A nanobody against bacterial serine acetyltransferase

A glutamate in a surface loop of serine acetyltransferase, an enzyme of bacterial cysteine synthesis, lay among acidic groups on both sides of the starting nanobody's interface. The surrounding site was mostly loops, with a helix at one edge. All structures and outcomes here were computed, and experiments might show different effects on binding.

Target: MFSYPGFFAIAVYRFAHELFKNKVPLIPRIWTEFAHSKTGIDIHPGAEIGEHFFIDHGTGIVIGETTVIGKNVKLYQGVTLGALSVTKDLANEKRHPTIEDHVVIYANATILGGKTVIGENSLIGGNVWITESVAPNSMVFHKGLVTVKNKIPGNEPINFVI

Starting nanobody: QVQLQESGGGLVQAGSSLRLACAATGSISSILRMGWYRQAPGKQRGMVAIITGDGFPNYADSVKGRFTISRDNAKNTVYLQMNSLKPEDTATYYCHALTVPNIGGRYKYDDYWGQGTQVTVSS

Numbering runs sequentially along each chain, without an antibody scheme. Each design was compared with its parent, the best design up to that point, and every swap was in the binder.

The first design made the swap Y109R in CDR3. The tyrosine had packed against the target's Val68, Gly70, Thr98 and Glu100 and hydrogen-bonded to Asp101. Predicted binding strength was far higher than the parent's, and the swap was kept. The arginine formed a salt bridge with Asp101, while binder Gly104 gained a backbone hydrogen bond to target Lys23. Beside two acidic residues, a positive charge was probably worth more than the ring's packing.

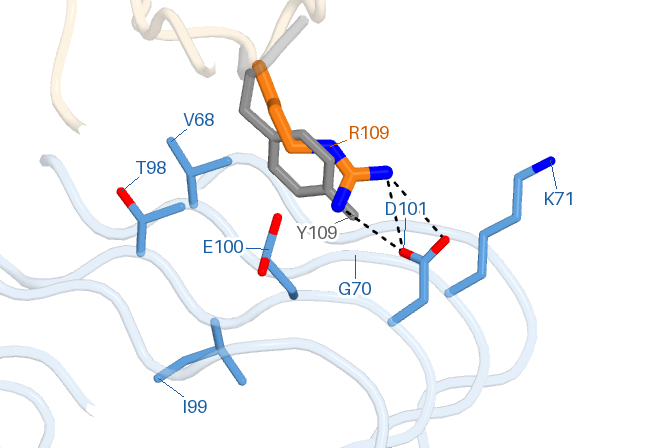
Y109R, with the old side chain in gray, the new one in orange, and target residues including Glu100 and Asp101 in blue. Dashes in these pictures mark polar contacts in a single prediction; a bond that most other predictions lack is treated as absent in the text.

N102Y replaced a CDR3 asparagine that had no steady contact with the target. It left the modelled hold tighter and was carried forward. The tyrosine made no steady contact in this model either, and the Gly104 hydrogen bond disappeared, so the contacts did not explain the gain.

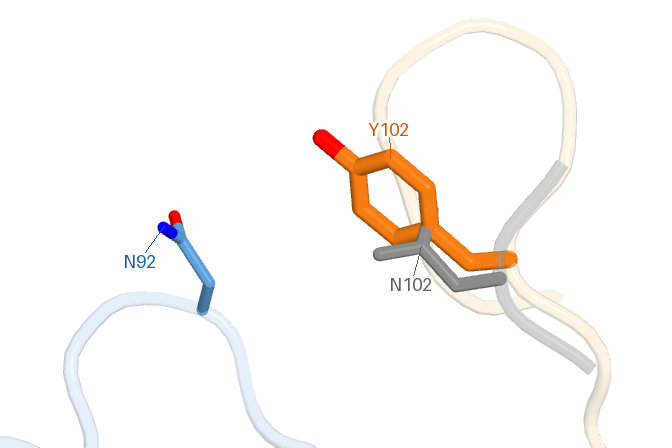
N102Y near target Asn92.

Y107S removed a CDR3 ring that had rested on the target's Thr66, Glu93 and Lys94 and hydrogen-bonded to the backbone of Asn92 and Lys94. The binder was predicted to hold on more loosely than the parent, and the swap was dropped. Serine only grazed Glu48, Thr66, Val68 and Lys94. Binder Val100 and Tyr102 picked up contacts, while binder Lys108 lost its contact with Glu48. Serine was probably too small and polar to cover this patch.

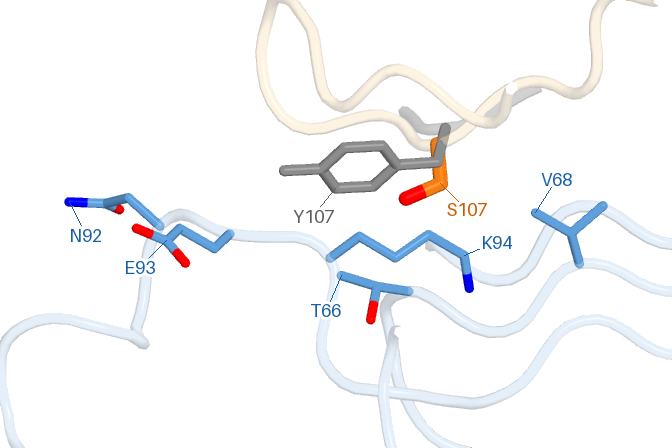
Y107S with target Thr66, Val68, Asn92, Glu93 and Lys94.

F56V changed a CDR2 phenylalanine that had touched target Glu132 at the start but had no steady partner in the parent. The expected result was essentially no change in binding, so the parent stayed. Valine found no steady partner either, which suggested that the ring had been contributing little.

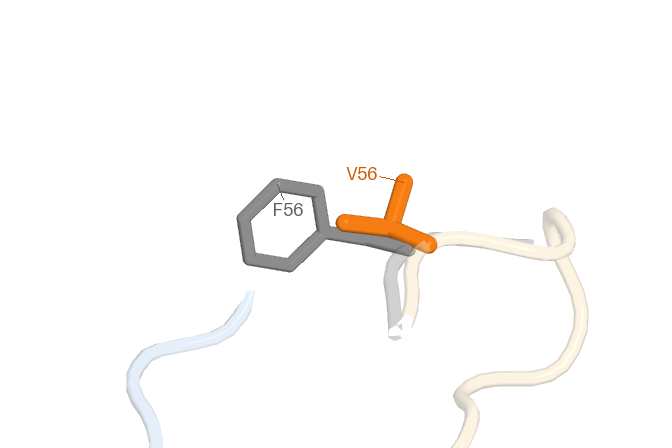
F56V, with no target residue near enough to be drawn.

The next design combined F56V, P57I and Y107V. Neither Phe56 nor Pro57 in CDR2 had a steady contact, while Tyr107 lay against the target's Thr66 and Asn92 to Lys94. With these swaps the computed interaction strengthened, and all three entered the parent. Val107 packed on Thr66, Val68 and Lys94, Val56 reached Ser133, and Ile57 made no steady contact. Binder Asp54 gained hydrogen bonds to Ser133 and Tyr102 met Thr66, though Ile50 left Ala135 and binder Val100 left Val68. CDR2 may have settled differently while valine supplied nonpolar cover in CDR3. F56V alone had been neutral, but no single swap could be credited.

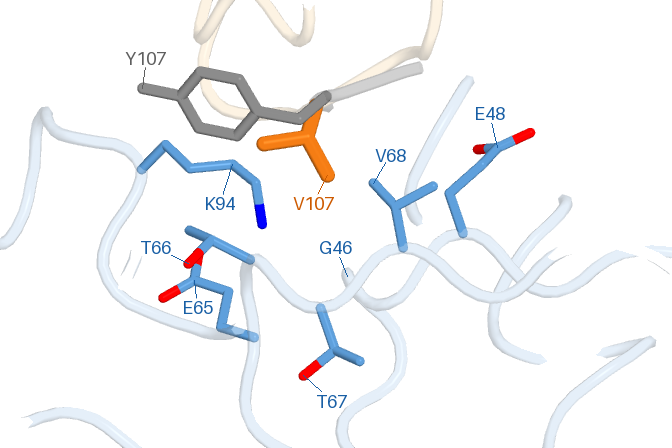
Y107V with target residues including Thr66, Val68 and Lys94.

R33S replaced the CDR1 arginine that formed a salt bridge with target Glu100. Predicted binding was far worse than the parent's, and the arginine was retained. Serine had no steady contact. Binder Val100 gained packing on Val68 and Arg109 a bridge to Asp101, evidently without compensating. A short, neutral side chain could neither reach Glu100 nor balance its charge, which likely explained the loss.

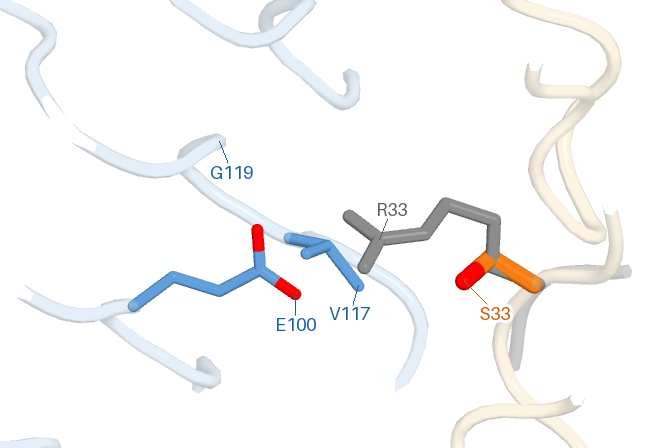
R33S with target Glu100, Val117 and Gly119.

V107T put a hydroxyl in place of one methyl group of the valine that touched the target's Thr66, Val68 and Lys94. Binding strength appeared lower than the parent's in the model, and the swap was rejected. Threonine kept Thr66 and Val68 but lost Lys94, which binder Tyr102 now touched, and binder Val100 reached Val68. Since valine and threonine have nearly the same shape, this suggested a preference for nonpolar surface here.

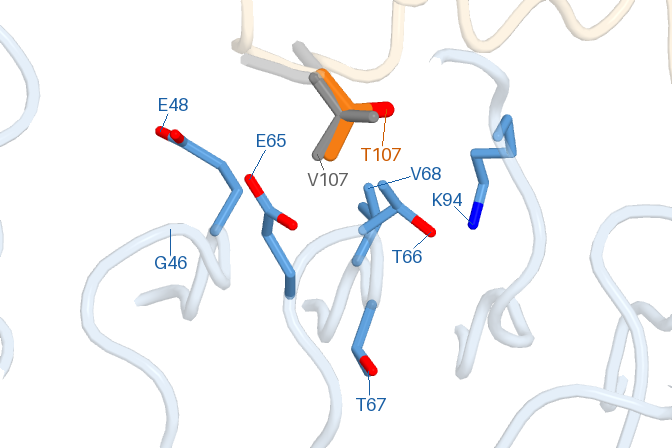
V107T with target residues including Thr66, Val68 and Lys94.

I57T, N58S and V107N came together. Ile57 had no steady contact, Asn58 lay on target Ala135, and Val107 covered Thr66, Val68 and Lys94. The swaps left the predicted hold much looser, and none was kept. Thr57 found no partner, Ser58 just brushed Ala135, and Asn107 retained only Lys94. Binder Arg106 also came close to the like charge of target Lys21. Thinner packing in both loops was a plausible cause, though the blame could not be divided.

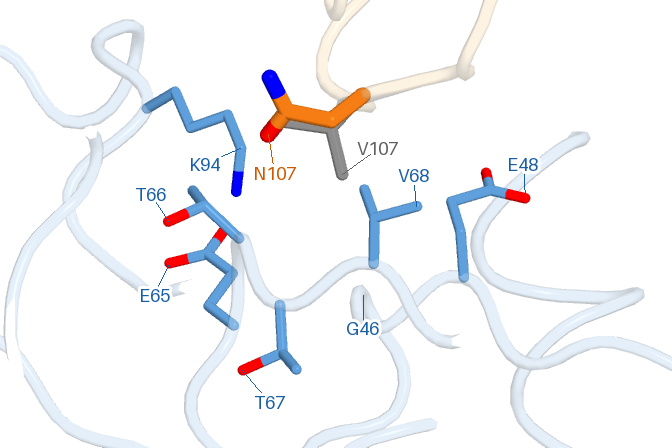
V107N with target residues including Thr66, Val68 and Lys94.

Another design carried R33H, L98M and V107H. Arg33 had paired with target Glu100, Leu98 in CDR3 had rested on Val117, and Val107 had sat on Thr66, Val68 and Lys94. This binder was computed to hold on far more loosely than the parent and was set aside. His33 made only a hydrogen bond to Glu100, and Met98 stayed on Val117. His107 reproduced the earlier tyrosine's contacts, while binder Tyr102 lost Thr66 and Glu93. Histidine is usually uncharged, so the missing salt bridge was a likely contributor, in line with R33S, but the other swaps may also have mattered.

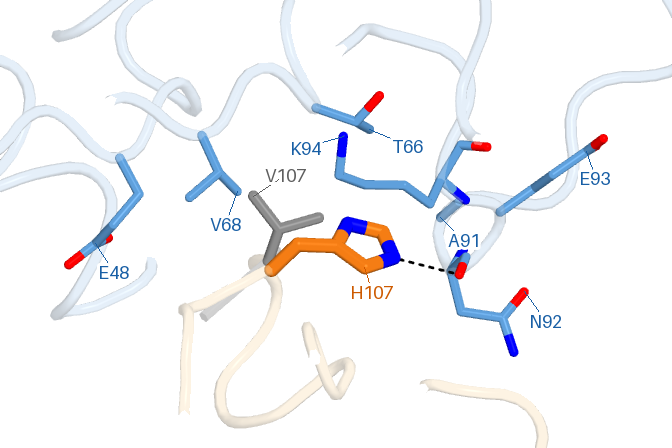
V107H with target residues including Thr66, Asn92, Glu93 and Lys94.

Y102R, R106T and V107S changed CDR3 together. In this parent, Tyr102 packed on the target's Thr66, Asn92 and Glu93 and hydrogen-bonded to the Ala91 backbone. Arg106 lay on Phe20 and Lys21 in the helix and paired with Glu48, and Val107 held its usual patch. The predicted result was a large loss of binding, so the parent stood. Arg102 gained a salt bridge with Glu65 but sat near the positive Arg95. Thr106 kept only Phe20, and Ser107 again made only glancing contacts. The new bridge apparently could not offset the combined costs, which were not separated.

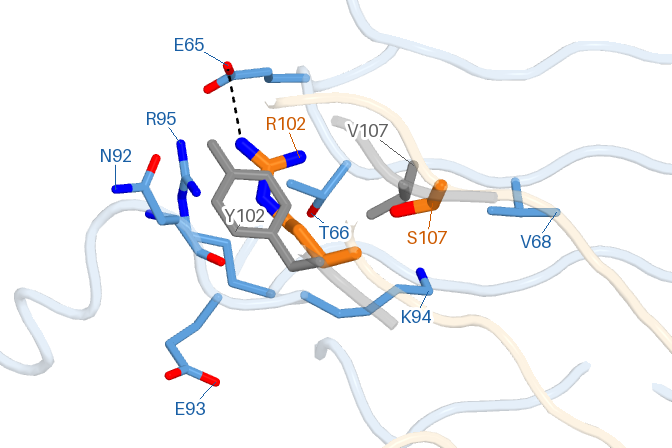
Y102R and V107S with target residues including Glu65, Thr66, Val68, Lys94 and Arg95.

V100D placed an acid at the CDR3 valine that packed against target Lys94. Once it was introduced, the predicted interaction weakened sharply, and the swap was discarded. The model could not place the binder reliably, so no new contacts could be read. Despite the nearby lysine, a carboxylate may have been costly to bury in a spot suited to a small nonpolar group.

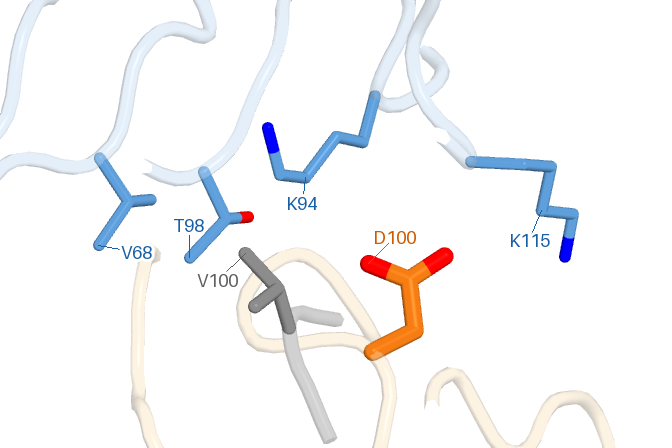
V100D with target Val68, Lys94, Thr98 and Lys115.

V100Y put an aromatic ring at the same position, again replacing the valine on Lys94. Modelled binding was far worse than the parent's, and valine stayed. The tyrosine touched Val68, Lys94 and Thr98, and binder Leu32 reached Lys94. However, binder Leu98 came off Val117, and Arg109 lost the salt bridge it made with target Glu100 in the parent. The ring probably gained its contacts by displacing its neighbors.

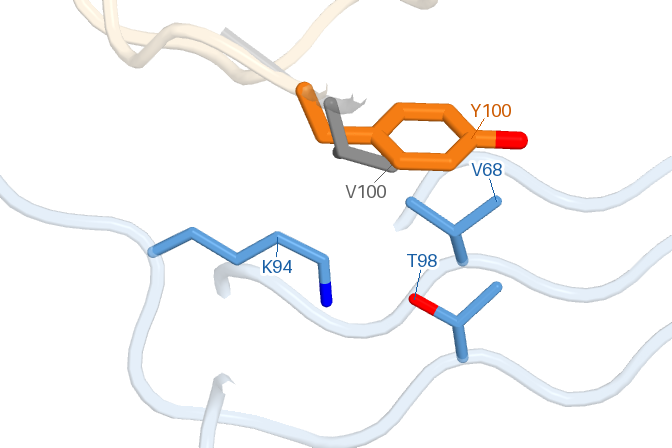
V100Y with target Val68, Lys94 and Thr98.

D54R, N58M and V100E were then combined. Asp54 had hydrogen-bonded to the side chain and backbone of target Ser133, Asn58 had touched Ala135, and Val100 had touched Lys94. Predicted binding strength was far below the parent's, and all three were dropped. No dependable binding arrangement emerged. The result echoed the other acid at binder position 100, although losing the Asp54 bonds or changing Asn58 could also have contributed.

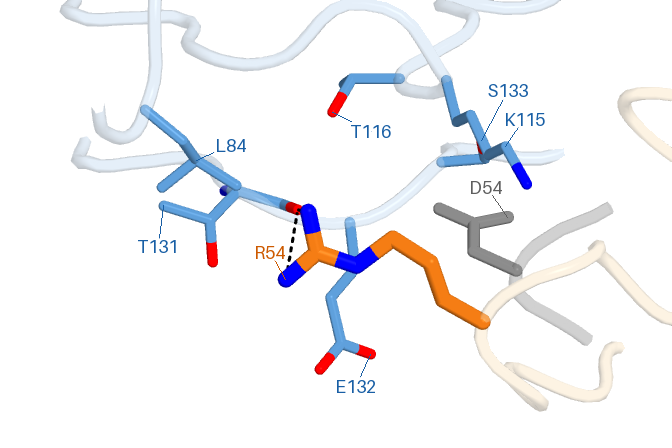
D54R with target residues including Lys115, Glu132 and Ser133.

T52Y enlarged a CDR2 threonine that packed on target Ser133. It left the computed hold looser and was not adopted. The tyrosine kept Ser133 and added Val117, so the contacts alone did not account for the decline. The ring may have crowded a surface already occupied by binder Leu32 and Leu98.

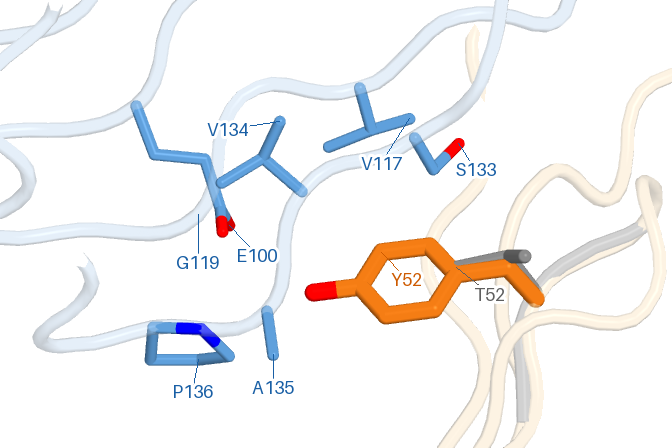
T52Y with target residues including Val117, Ser133 and Ala135.

Y102E replaced the tyrosine that lay on the target's Thr66, Asn92 and Glu93 and bonded to the Ala91 backbone. The binder was expected to hold on far more loosely than the parent, which was retained. Glutamate touched Asn92 and Glu93 and hydrogen-bonded to the backbone of Glu93 and Lys94, but lost Thr66 and Ala91. Binder Arg109 gained a bridge to Asp101. The likely costs were the missing ring and a negative charge near Glu65 and Glu93.

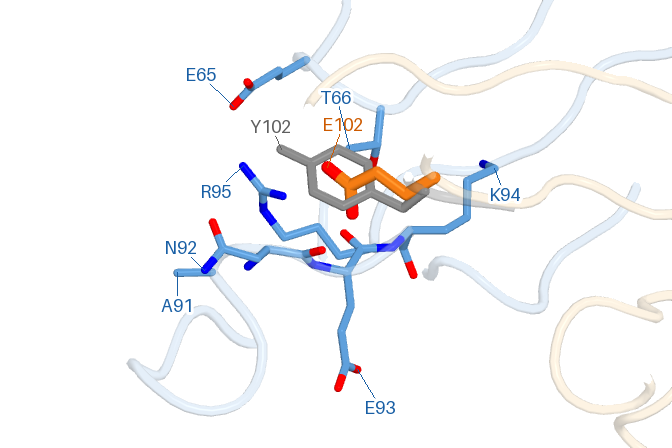
Y102E with target residues including Glu65, Thr66, Asn92 and Glu93.

The best design overall carried F56V, P57I, N102Y, Y107V and Y109R. It was predicted to bind far better than the starting nanobody, with a confidently modelled interface.

Final nanobody: QVQLQESGGGLVQAGSSLRLACAATGSISSILRMGWYRQAPGKQRGMVAIITGDGVINYADSVKGRFTISRDNAKNTVYLQMNSLKPEDTATYYCHALTVPYIGGRVKRDDYWGQGTQVTVSS

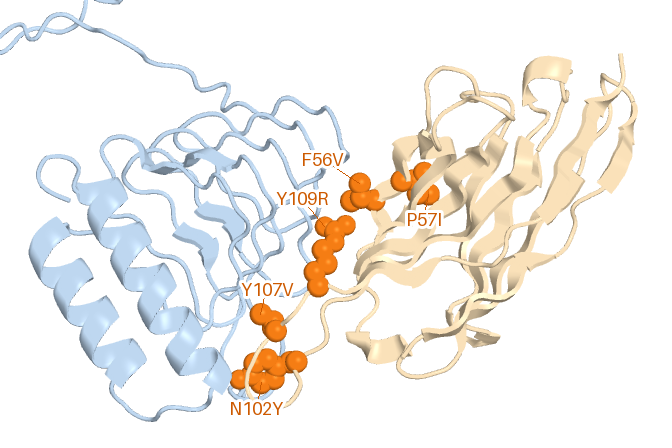
The final complex, with the target in pale blue, the binder in pale orange, and side chains that differ from the start as orange spheres.

The predictions favored positive charge facing the target's Glu100 and Asp101, supplied by arginines at binder positions 33 and 109. They also favored a compact nonpolar residue at binder position 100 against Lys94, valine over serine or threonine at 107 against Thr66, Val68 and Lys94, and tyrosine at 102 along the Ala91 to Glu93 loop. Supporting contacts, not tested singly, came from binder Leu32 and Leu98 on Val117, Asp54 on Ser133, Asn58 on Ala135, and Arg106 on the helix and Glu48. The changes to avoid, by these predictions, were removing the charge at 33, placing acids at 100 or 102, putting small polar residues at 107, and adding bulky rings at 52 or 100, even where they touched more of the target.